Nanobody design against protein-L-isoaspartate O-methyltransferase

A phenylalanine on a helix, with a glutamate beside it and a tyrosine one turn away, marks the site on our target, a bacterial protein-L-isoaspartate O-methyltransferase. The binder is a nanobody, whose recognition loops are called CDR1, CDR2 and CDR3.

Target sequence: MDYDRLVTHFEELDRSLFLEGEFKAYAEVDSALPIGYGQTISQPSLVLEMTRLLSPEEDSRVLEVGTGSGYQTALLAPFAKEVFTVERIRELSDQAQDRLEALGYGNIRFKVGDGSLGWPEEGPFDRIMVTAAAGRIPEELVDQMKEGGRMVIPVGPPSMQELLLVTKDLMGEVDVEAIENVRFVELKGKYGWR

Starting nanobody: QVQLVESGGGVVQPGRSLRLSCAASGSVPIIFAMGWYRQAPGKQRELVASIEFPGDITNYADSVKGRFTISRDNSKNTMYLQMNSLKPEDTAVYYCYAKQFPPGASSYPDADEYWGQGTQVTVSS

Predicted complex (target, then binder):
């Protein structure tokens, strides 16, 4: 992917458009912020780094697990053929959809559901972005990765997760690389924390 | 550091009202939730009401729904619990709490929880 173009889009993307009320005033702070329903918008620098690691291409079909505010979705959409985004909380999904449509993104598909199961009806995917912490790598998500695909996912216990880069080569072999320590909300469902 | 100070407790007759206040102070906190717990003698502490930001999303225990109202003032540094139609069963120490989002967090760390000292509410004839 074109990193200079990514940074330009990131710098132009106004995070306040993805925040509500008093939290709009903190849009420029490089920190996670609350968005309601026990959920957050992630730290902007982390969102940028996860997008760089995922490295979507113009022809990529991208699955995003955890739509949240739609901020990460907005960073993905210009660099992919299509983004398929899954959110468990209907109110958040509806808000994100309204924002992203108002901003003119036309290549995003929305689903309300358990994102740990992926979106098999639309799979497989060239890229999978997971923005909630799993207890272990979900098998369904690995199965929905194309050969040559990449997945970025936080994995670990509630106290601390590792951001993992999962790659599937052209032979279907899976490699896992730990990138950095992070803390995310729980990926509710089969692969969450007990 | 967030400091919470409750006020407004007291002794009242059944059917009367009280209004509890919880004033938050301290360094620049990003408070995303506040609420009230209560503890009666010999019982476990139980949630009474909560309010989440943004959106002022409220939640109430079934035992107080329709009688109690949680709100905050325009400064957003003081939270209230309006307690109407009080019953002897509402007698307890009421504790204010707040949850703060730590600055510089990557996504969602464990929230810092802060508790007030408690204020006594006694409903008796």
């Amino acid at each position: 992917m074109d990193y200079d173009r990514l940074v330009t889009h990131f710098e132009e993307l106004d995070r306040s458009l993805f925040l509500e009320g008093e939290f709009k005033a903190y849009a420029e702070v490089d920190s996670a912020l609350p968005i309601g329903y026990g959920q957050t918008i992630s730290q902007p620098s982390l969102v940028l780094e996860m997008t760089r690691l995922l490295s979507p291409e113009e022809d990529s079909r991208v699955l995003e697990v955890g739509t949240g505010s739609g901020y990460q979705t907005a960073l993905l959409a210009p660099f992919a053929k299509e983004v398929f985004t899954v959110e468990r909380i209907r109110e958040l999904s509806d808000q994100a959809q309204d924002r992203l449509e108002a901003l003119g993104y036309g290549n995003i598909r929305f689903k309300v559901g358990d994102g740990s199961l992926g979106w098999p009806e639309e799979g497989p995917f060239d890229r999978i972005m997971v923005t909630a912490a799993a207890g272990r790598i979900p098998e369904e998500l690995v199965d929905q990765m194309k050969e040559g695909g990449r997945m970025v996912i936080p994995v670990g216990p509630p106290s601390m997760q590792e951001l993992l880069l999962v790659t599937k080569d052209l032979m279907g072999e899976v490699d896992v690389e730990a990138i950095e320590n992070v803390r995310f909300v729980e990926l509710k469902g089969k692969y969450g924390w007990r | 550091q967030v400091q919470l100070v409750e006020s407004g407790g007291g002794v009242v007759q059944p059917g009367r009202s009280l209004r509890l206040s919880c004033a938050a102070s301290g360094s620049v906190p990003i408070i995303f939730a506040m609420g009230w717990y209560r503890q009666a003698p010999g019982k476990q502490r139980e949630l009474v009401a909560s309010i989440e930001f943004p959106g002022d999303i409220t939640n109430y225990a079934d035992s107080v729904k329709g009688r109690f109202t949680i709100s905050r003032d325009n400064s957003k540094n003081t939270m209230y619990l309006q307690m109407n139609s009080l019953k002897p069963e509402d007698t307890a120490v009421y504790y204010c709490y707040a949850k703060q989002f730590p600055p510089g967090a990557s996504s969602y760390p464990d929230a810092d929880e802060y508790w007030g000292q408690g204020t006594q509410v006694t409903v008796s004839s």

All structures and effects on binding here are computed, and none has been tested by experiment. Numbering runs sequentially along each chain rather than following an antibody scheme. Each round swaps residues in the binder and compares the result with the working design, the best so far.

Round 1 makes I30F/F101P. Ile30 in CDR1 rests against the target's Phe23, Tyr26 and Pro34, and Phe101 in CDR3 covers its Ala32, Leu33 and Thr40. The pair underperforms in silico and is dropped. The variant cannot be placed reliably, so either the added bulk or the proline could be responsible.

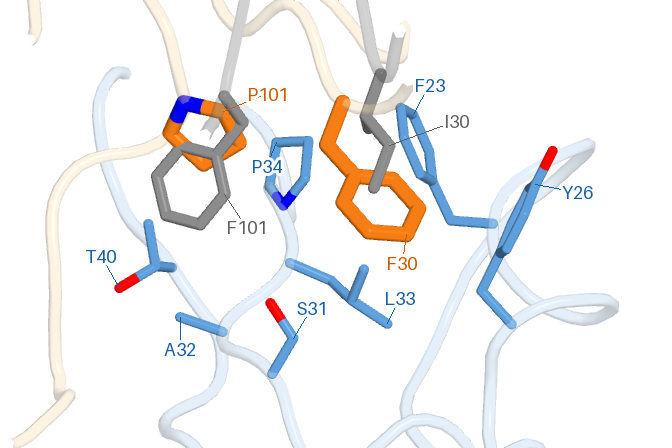
I30F/F101P near target Phe23, Tyr26, Leu33 and Pro34, with old side chains gray, new ones orange and target residues blue. In every panel, a dashed line is a polar contact in that particular model; the text counts only contacts that most of the models share.

Round 2 tries F101M/S107P. Phe101 has the same partners, while CDR3's Ser107 touches target Phe184 and hydrogen-bonds through its backbone to Thr40 and Arg183. The ranking is about level, and the working design stays. Met101 keeps a hydrophobic footprint on target Ala32, Leu33 and Pro34. Pro107, lacking an amide hydrogen, only leans on Thr40, and binder Ala105 loses its hydrogen bonds. Why these losses cost so little is unclear.

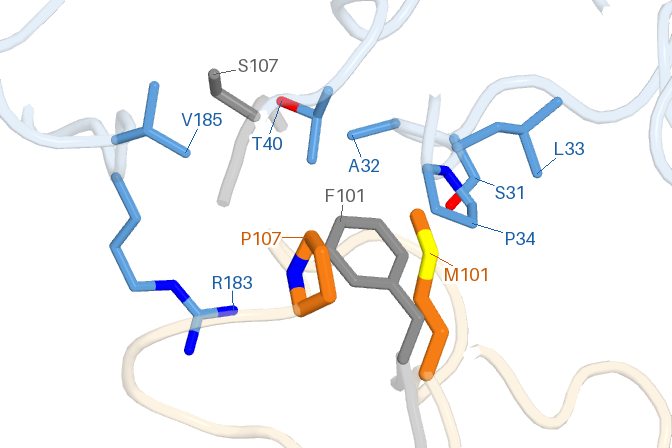
F101M/S107P near target Ala32, Leu33, Pro34, Thr40 and Arg183.

Round 3 is I30L, replacing the isoleucine that meets target Phe23, Tyr26 and Pro34. It ranks higher and becomes the working design. Leu30 keeps both aromatic partners but leaves Pro34. Leucine branches farther from the backbone and may fit the rings more comfortably, though the contacts alone do not explain the gain.

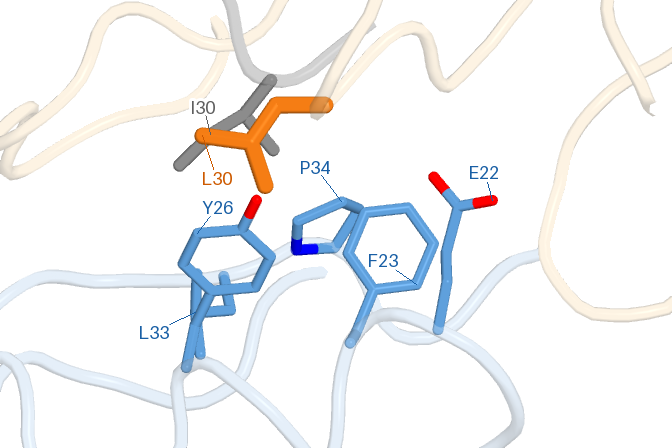
I30L beside target Phe23, Tyr26 and Pro34.

Round 4 combines P54D/S107T. Pro54 in CDR2 nestles against target Glu20, Phe23 and Ile35, whereas Ser107 now just grazes Ala32 and Arg183. This variant ranks far lower and is discarded. Its pose is uncertain. An aspartate plausibly suits neither the hydrophobic patch nor the like charge of Glu20, but the threonine may share the blame.

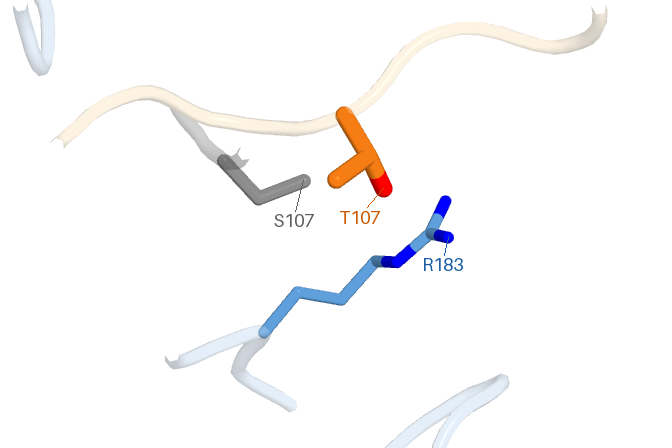
S107T near target Arg183, with the variant laid onto the earlier pose.

In round 5 the swaps are A105G/D110Y, both in CDR3. The backbone of Ala105 hydrogen-bonds to target Ser31 and Ala32, and Asp110 forms a salt bridge with Arg183. The result ranks lower and is not kept. Gly105 only skims target Asp30 and Ser31, and Tyr110 hardly reaches Arg183. A looser loop and a lost charge pair are both credible causes.

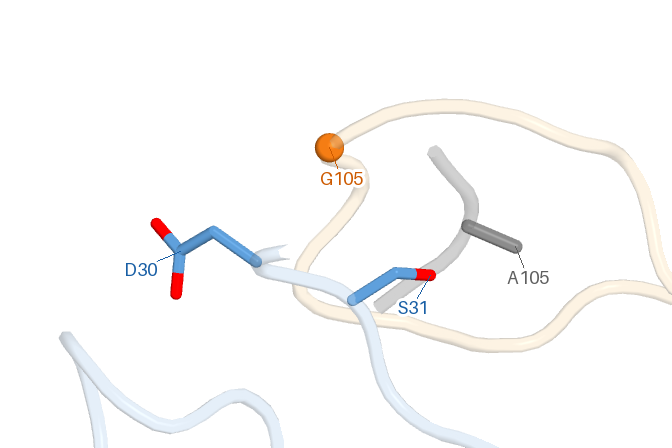
A105G near target Asp30 and Ser31, with the old binder laid onto the new pose.

Round 6 tests F53K in CDR2, where the phenylalanine brushes target Phe23, Pro34 and Gly36. It underperforms in silico, leaving the working design unchanged. Lys53 lies along target Phe23 and forms a salt bridge with Glu22, but binder Glu52 stops leaning on Tyr37, and framework Lys76 on Glu22. Those losses may offset the new bridge.

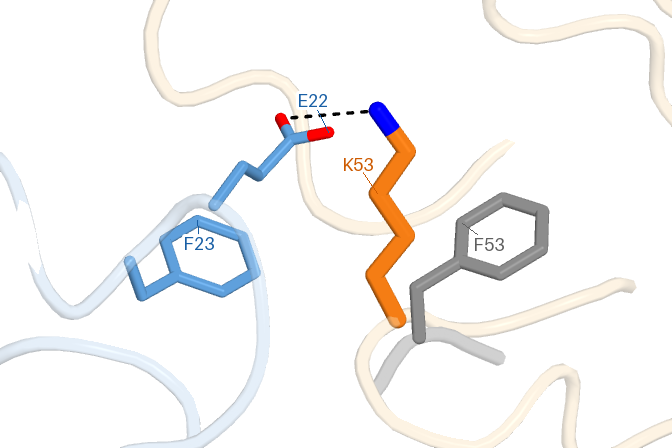
F53K beside target Glu22 and Phe23.

Round 7 pairs I57V/A105G. Ile57 in CDR2 sits on target Gly36 and Tyr37, and Ala105 bonds to Ser31 and Ala32. The pair falls far lower in the ranking and is set aside. No dependable pose emerges. Valine shortens a hydrophobic contact and glycine adds flexibility, but their effects cannot be separated.

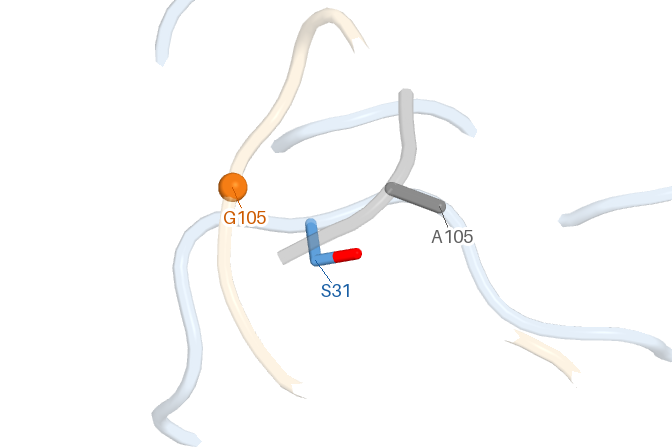
A105G near target Ser31, with the variant laid onto the earlier pose.

Round 8 makes Y108R in CDR3, where the tyrosine lies across target Gly38, Thr40 and Val185. Arginine ranks lower, so tyrosine stays. Arg108 contacts target Phe184 and Val185 and makes a backbone hydrogen bond with Arg183. A flat ring probably suits this surface better than a flexible, positive side chain near another arginine.

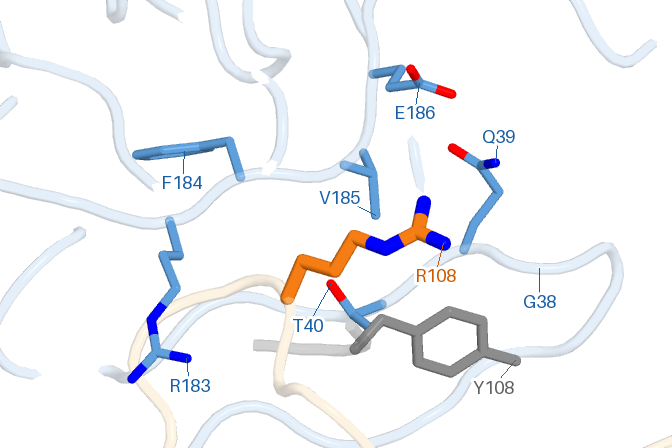
Y108R among target Gly38, Thr40, Arg183, Phe184 and Val185.

Round 9 is P109A, at a CDR3 proline that scarcely meets target Arg183. The swap outperforms in silico and is carried forward. Ala109 has no lasting target contact, but binder Tyr108 now touches Gln39 and hydrogen-bonds to its backbone, and the Leu30 backbone bonds to target Glu22. Removing proline's constraint may let the loop settle better.

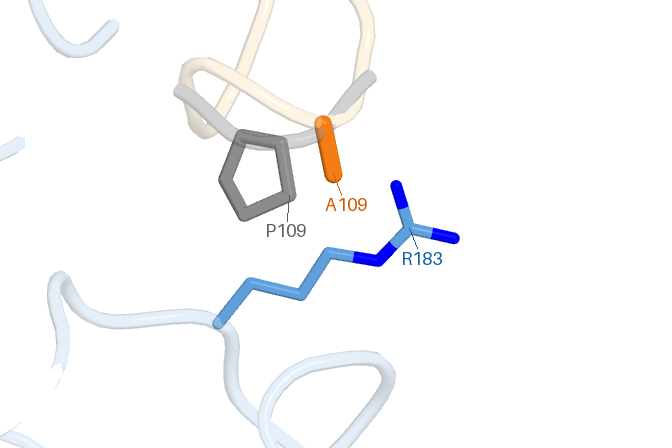
P109A near target Arg183.

Round 10 tries Y108G. The tyrosine now spans target Pro34, Gly38, Gln39, Thr40 and Val185. Glycine ranks far lower and is rejected. Only a backbone hydrogen bond to target Thr40 is left at this position, which suggests that the ring's broad coverage matters greatly.

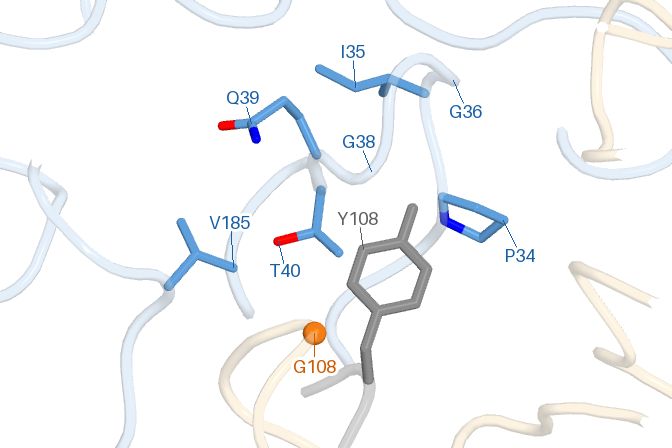
Y108G near target Pro34, Gly38, Gln39, Thr40 and Val185.

Round 11 combines S106Q/Y108G. Ser106 in CDR3 lightly touches target Ala32 and Arg183, and Tyr108 covers the same broad patch. The pair underperforms by a wide margin in silico and is dropped. Gln106 reaches target Leu46 and Val182 and hydrogen-bonds to the backbones of Gln43 and Arg183, while Gly108 again holds only Thr40. Since Y108G alone causes a large fall, this says little about the glutamine.

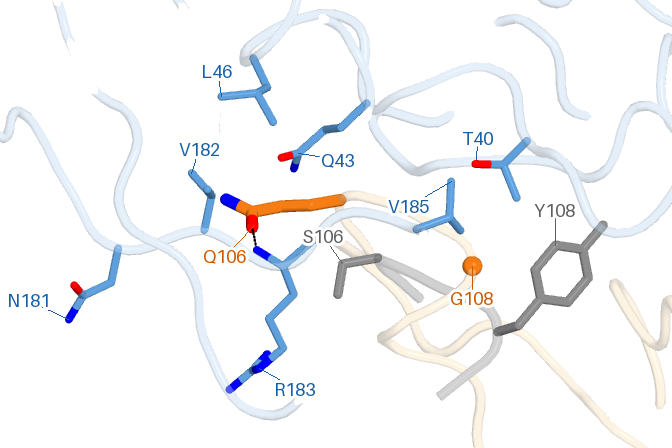
S106Q/Y108G near target Thr40, Gln43, Leu46, Val182 and Arg183.

Round 12 tests P103L, at a CDR3 position with no consistent target contact. The ranking is essentially unchanged, and the swap is not adopted. Leu103 reaches target Tyr26 and binder Gly104 bonds to Ser31, but Leu30 loses its bond to Glu22. The gains and the loss may cancel.

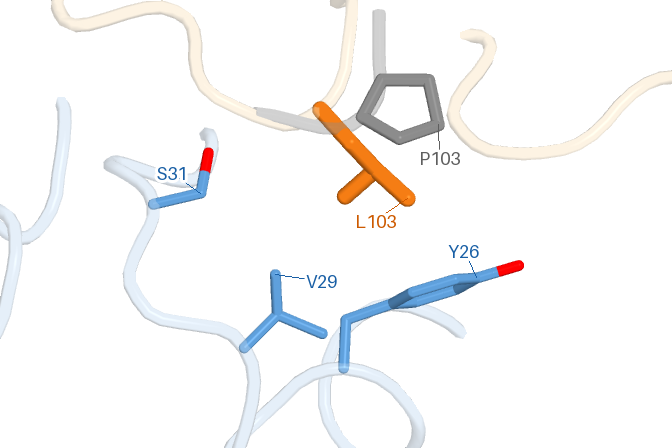
P103L near target Tyr26, Val29 and Ser31.

Round 13 joins F53K/P103L. Phe53 only glances off target Phe23, Pro34 and Gly36, and Pro103 makes no regular contact. Together the swaps rank higher, and both enter the working design. Lys53 pairs with target Glu22 and lies against Phe23, while Leu103 meets Tyr26. The backbones of binder Gly104, Ser106 and Ser107 gain hydrogen bonds to target Ser31, Gln43 and Thr40, respectively. Neither swap helped alone, so the benefit seems to depend on context, possibly including Ala109, which was absent in round 6.

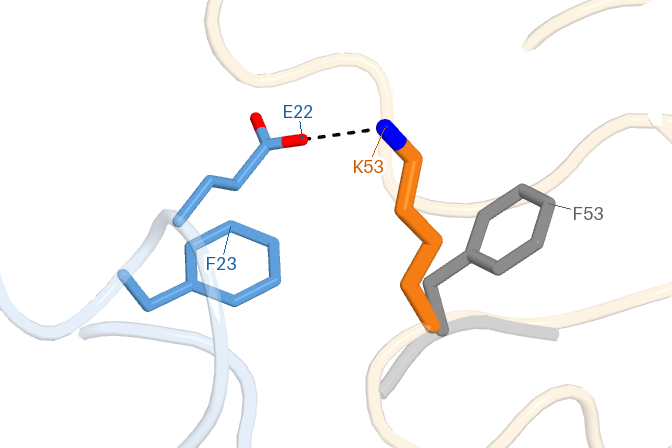
F53K with target Glu22 and Phe23.

Round 14 makes A33V/S106Q. Binder Ala33 in CDR1 has no stable target contact, and Ser106 shares a backbone hydrogen bond with target Gln43. The pair outperforms in silico, and both swaps are kept. Gln106 retains that bond, extends to target Leu46 and Val182, and bonds to the Arg183 backbone. Val33 makes no steady contact, and binder Leu103 leaves Tyr26. Glutamine's reach offers a plausible explanation, but valine could help by shaping the binder.

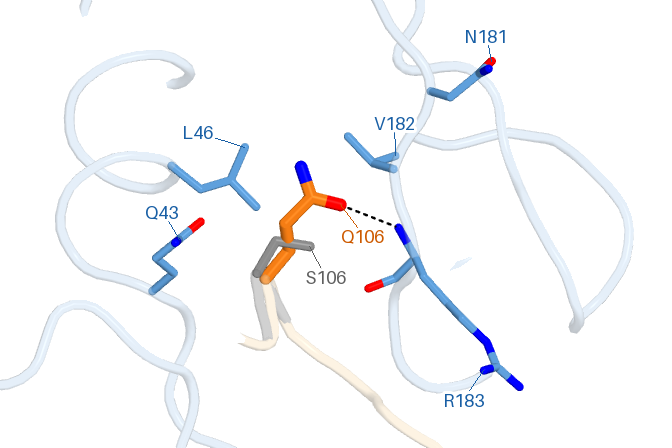
S106Q among target Gln43, Leu46, Val182 and Arg183.

Round 15 tries F101V/G104W. Phe101 covers target Ala32, Leu33, Pro34 and Thr40, and the Gly104 backbone bonds to Ser31. The variant ranks far lower and is discarded. Val101 retains only target Pro34, and Trp104 merely skirts Asp30, Ser31 and Gln43. Binder Ser107 and Tyr108 also lose hydrogen bonds, so reduced coverage, added bulk or both may unsettle the loop.

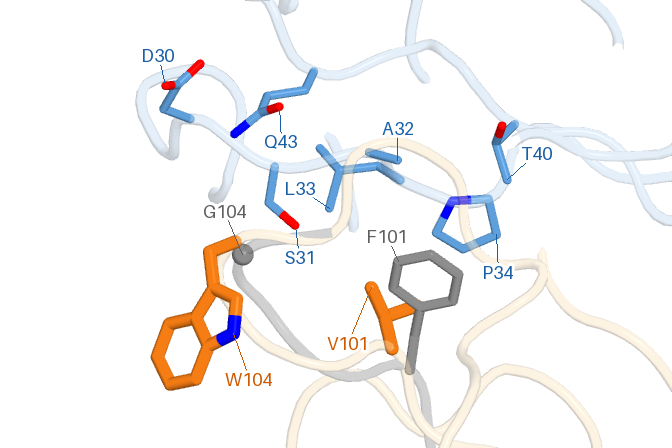
F101V/G104W near target Ser31, Ala32, Leu33, Pro34 and Thr40.

Round 16 is L30M, where leucine rests on target Phe23 and Tyr26. Methionine ranks lower, so leucine remains. Met30 keeps both partners and adds target Leu33, so the contacts do not account for the drop. Its more flexible chain may cost more to hold in place.

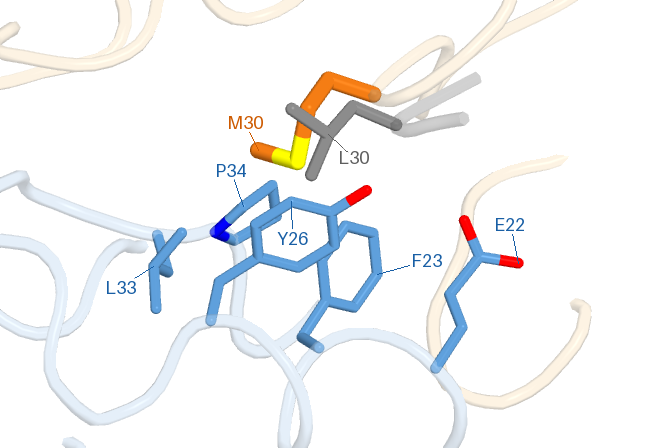
L30M beside target Phe23, Tyr26 and Leu33.

The best design overall comes from round 14 and carries I30L/A33V/F53K/P103L/S106Q/P109A. It ranks far higher than the start, and its interface is predicted with confidence.

Final nanobody: QVQLVESGGGVVQPGRSLRLSCAASGSVPLIFVMGWYRQAPGKQRELVASIEKPGDITNYADSVKGRFTISRDNSKNTMYLQMNSLKPEDTAVYYCYAKQFPLGAQSYADADEYWGQGTQVTVSS

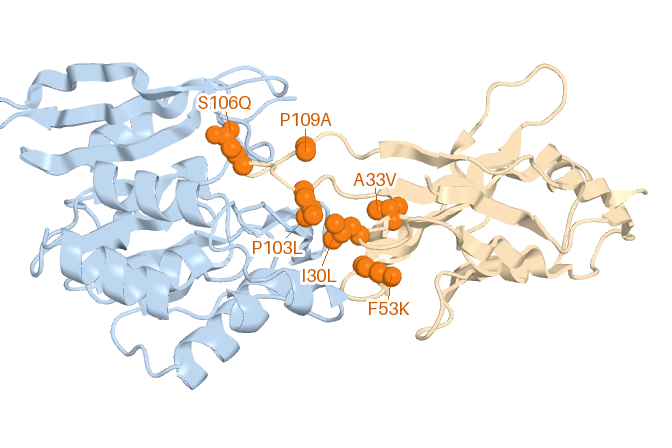
The final complex, with the target pale blue, the binder pale orange and side chains that differ from the start as orange spheres.

Around the target's helical face, the predictions favor hydrophobic cover, with binder Leu30 on Phe23 and Tyr26, and Pro54 on Phe23, Pro34 and Ile35. Binder Glu52 bonds to the backbones of target Tyr37 and Gly38, with Ile57 alongside. Lys53 complements target Glu22, though it helps only in the design carrying Leu103 and Ala109.

In CDR3 they favor a large hydrophobic residue at 101 over target Ala32 to Pro34, tyrosine at 108 near Val185, and alanine over proline at 109. The top-ranked design also has small residues at 104, 105 and 107 making backbone hydrogen bonds, Gln106 reaching target Leu46 and Val182, and Asp110 paired with Arg183.

The clearest swaps to avoid are glycine or arginine at binder position 108 and methionine at 30. Phe30, Asp54, Val57, Pro101, Val101, Trp104, Gly105, Thr107 and Tyr110 in the binder also deserve caution, although each ranks lower only as part of a pair.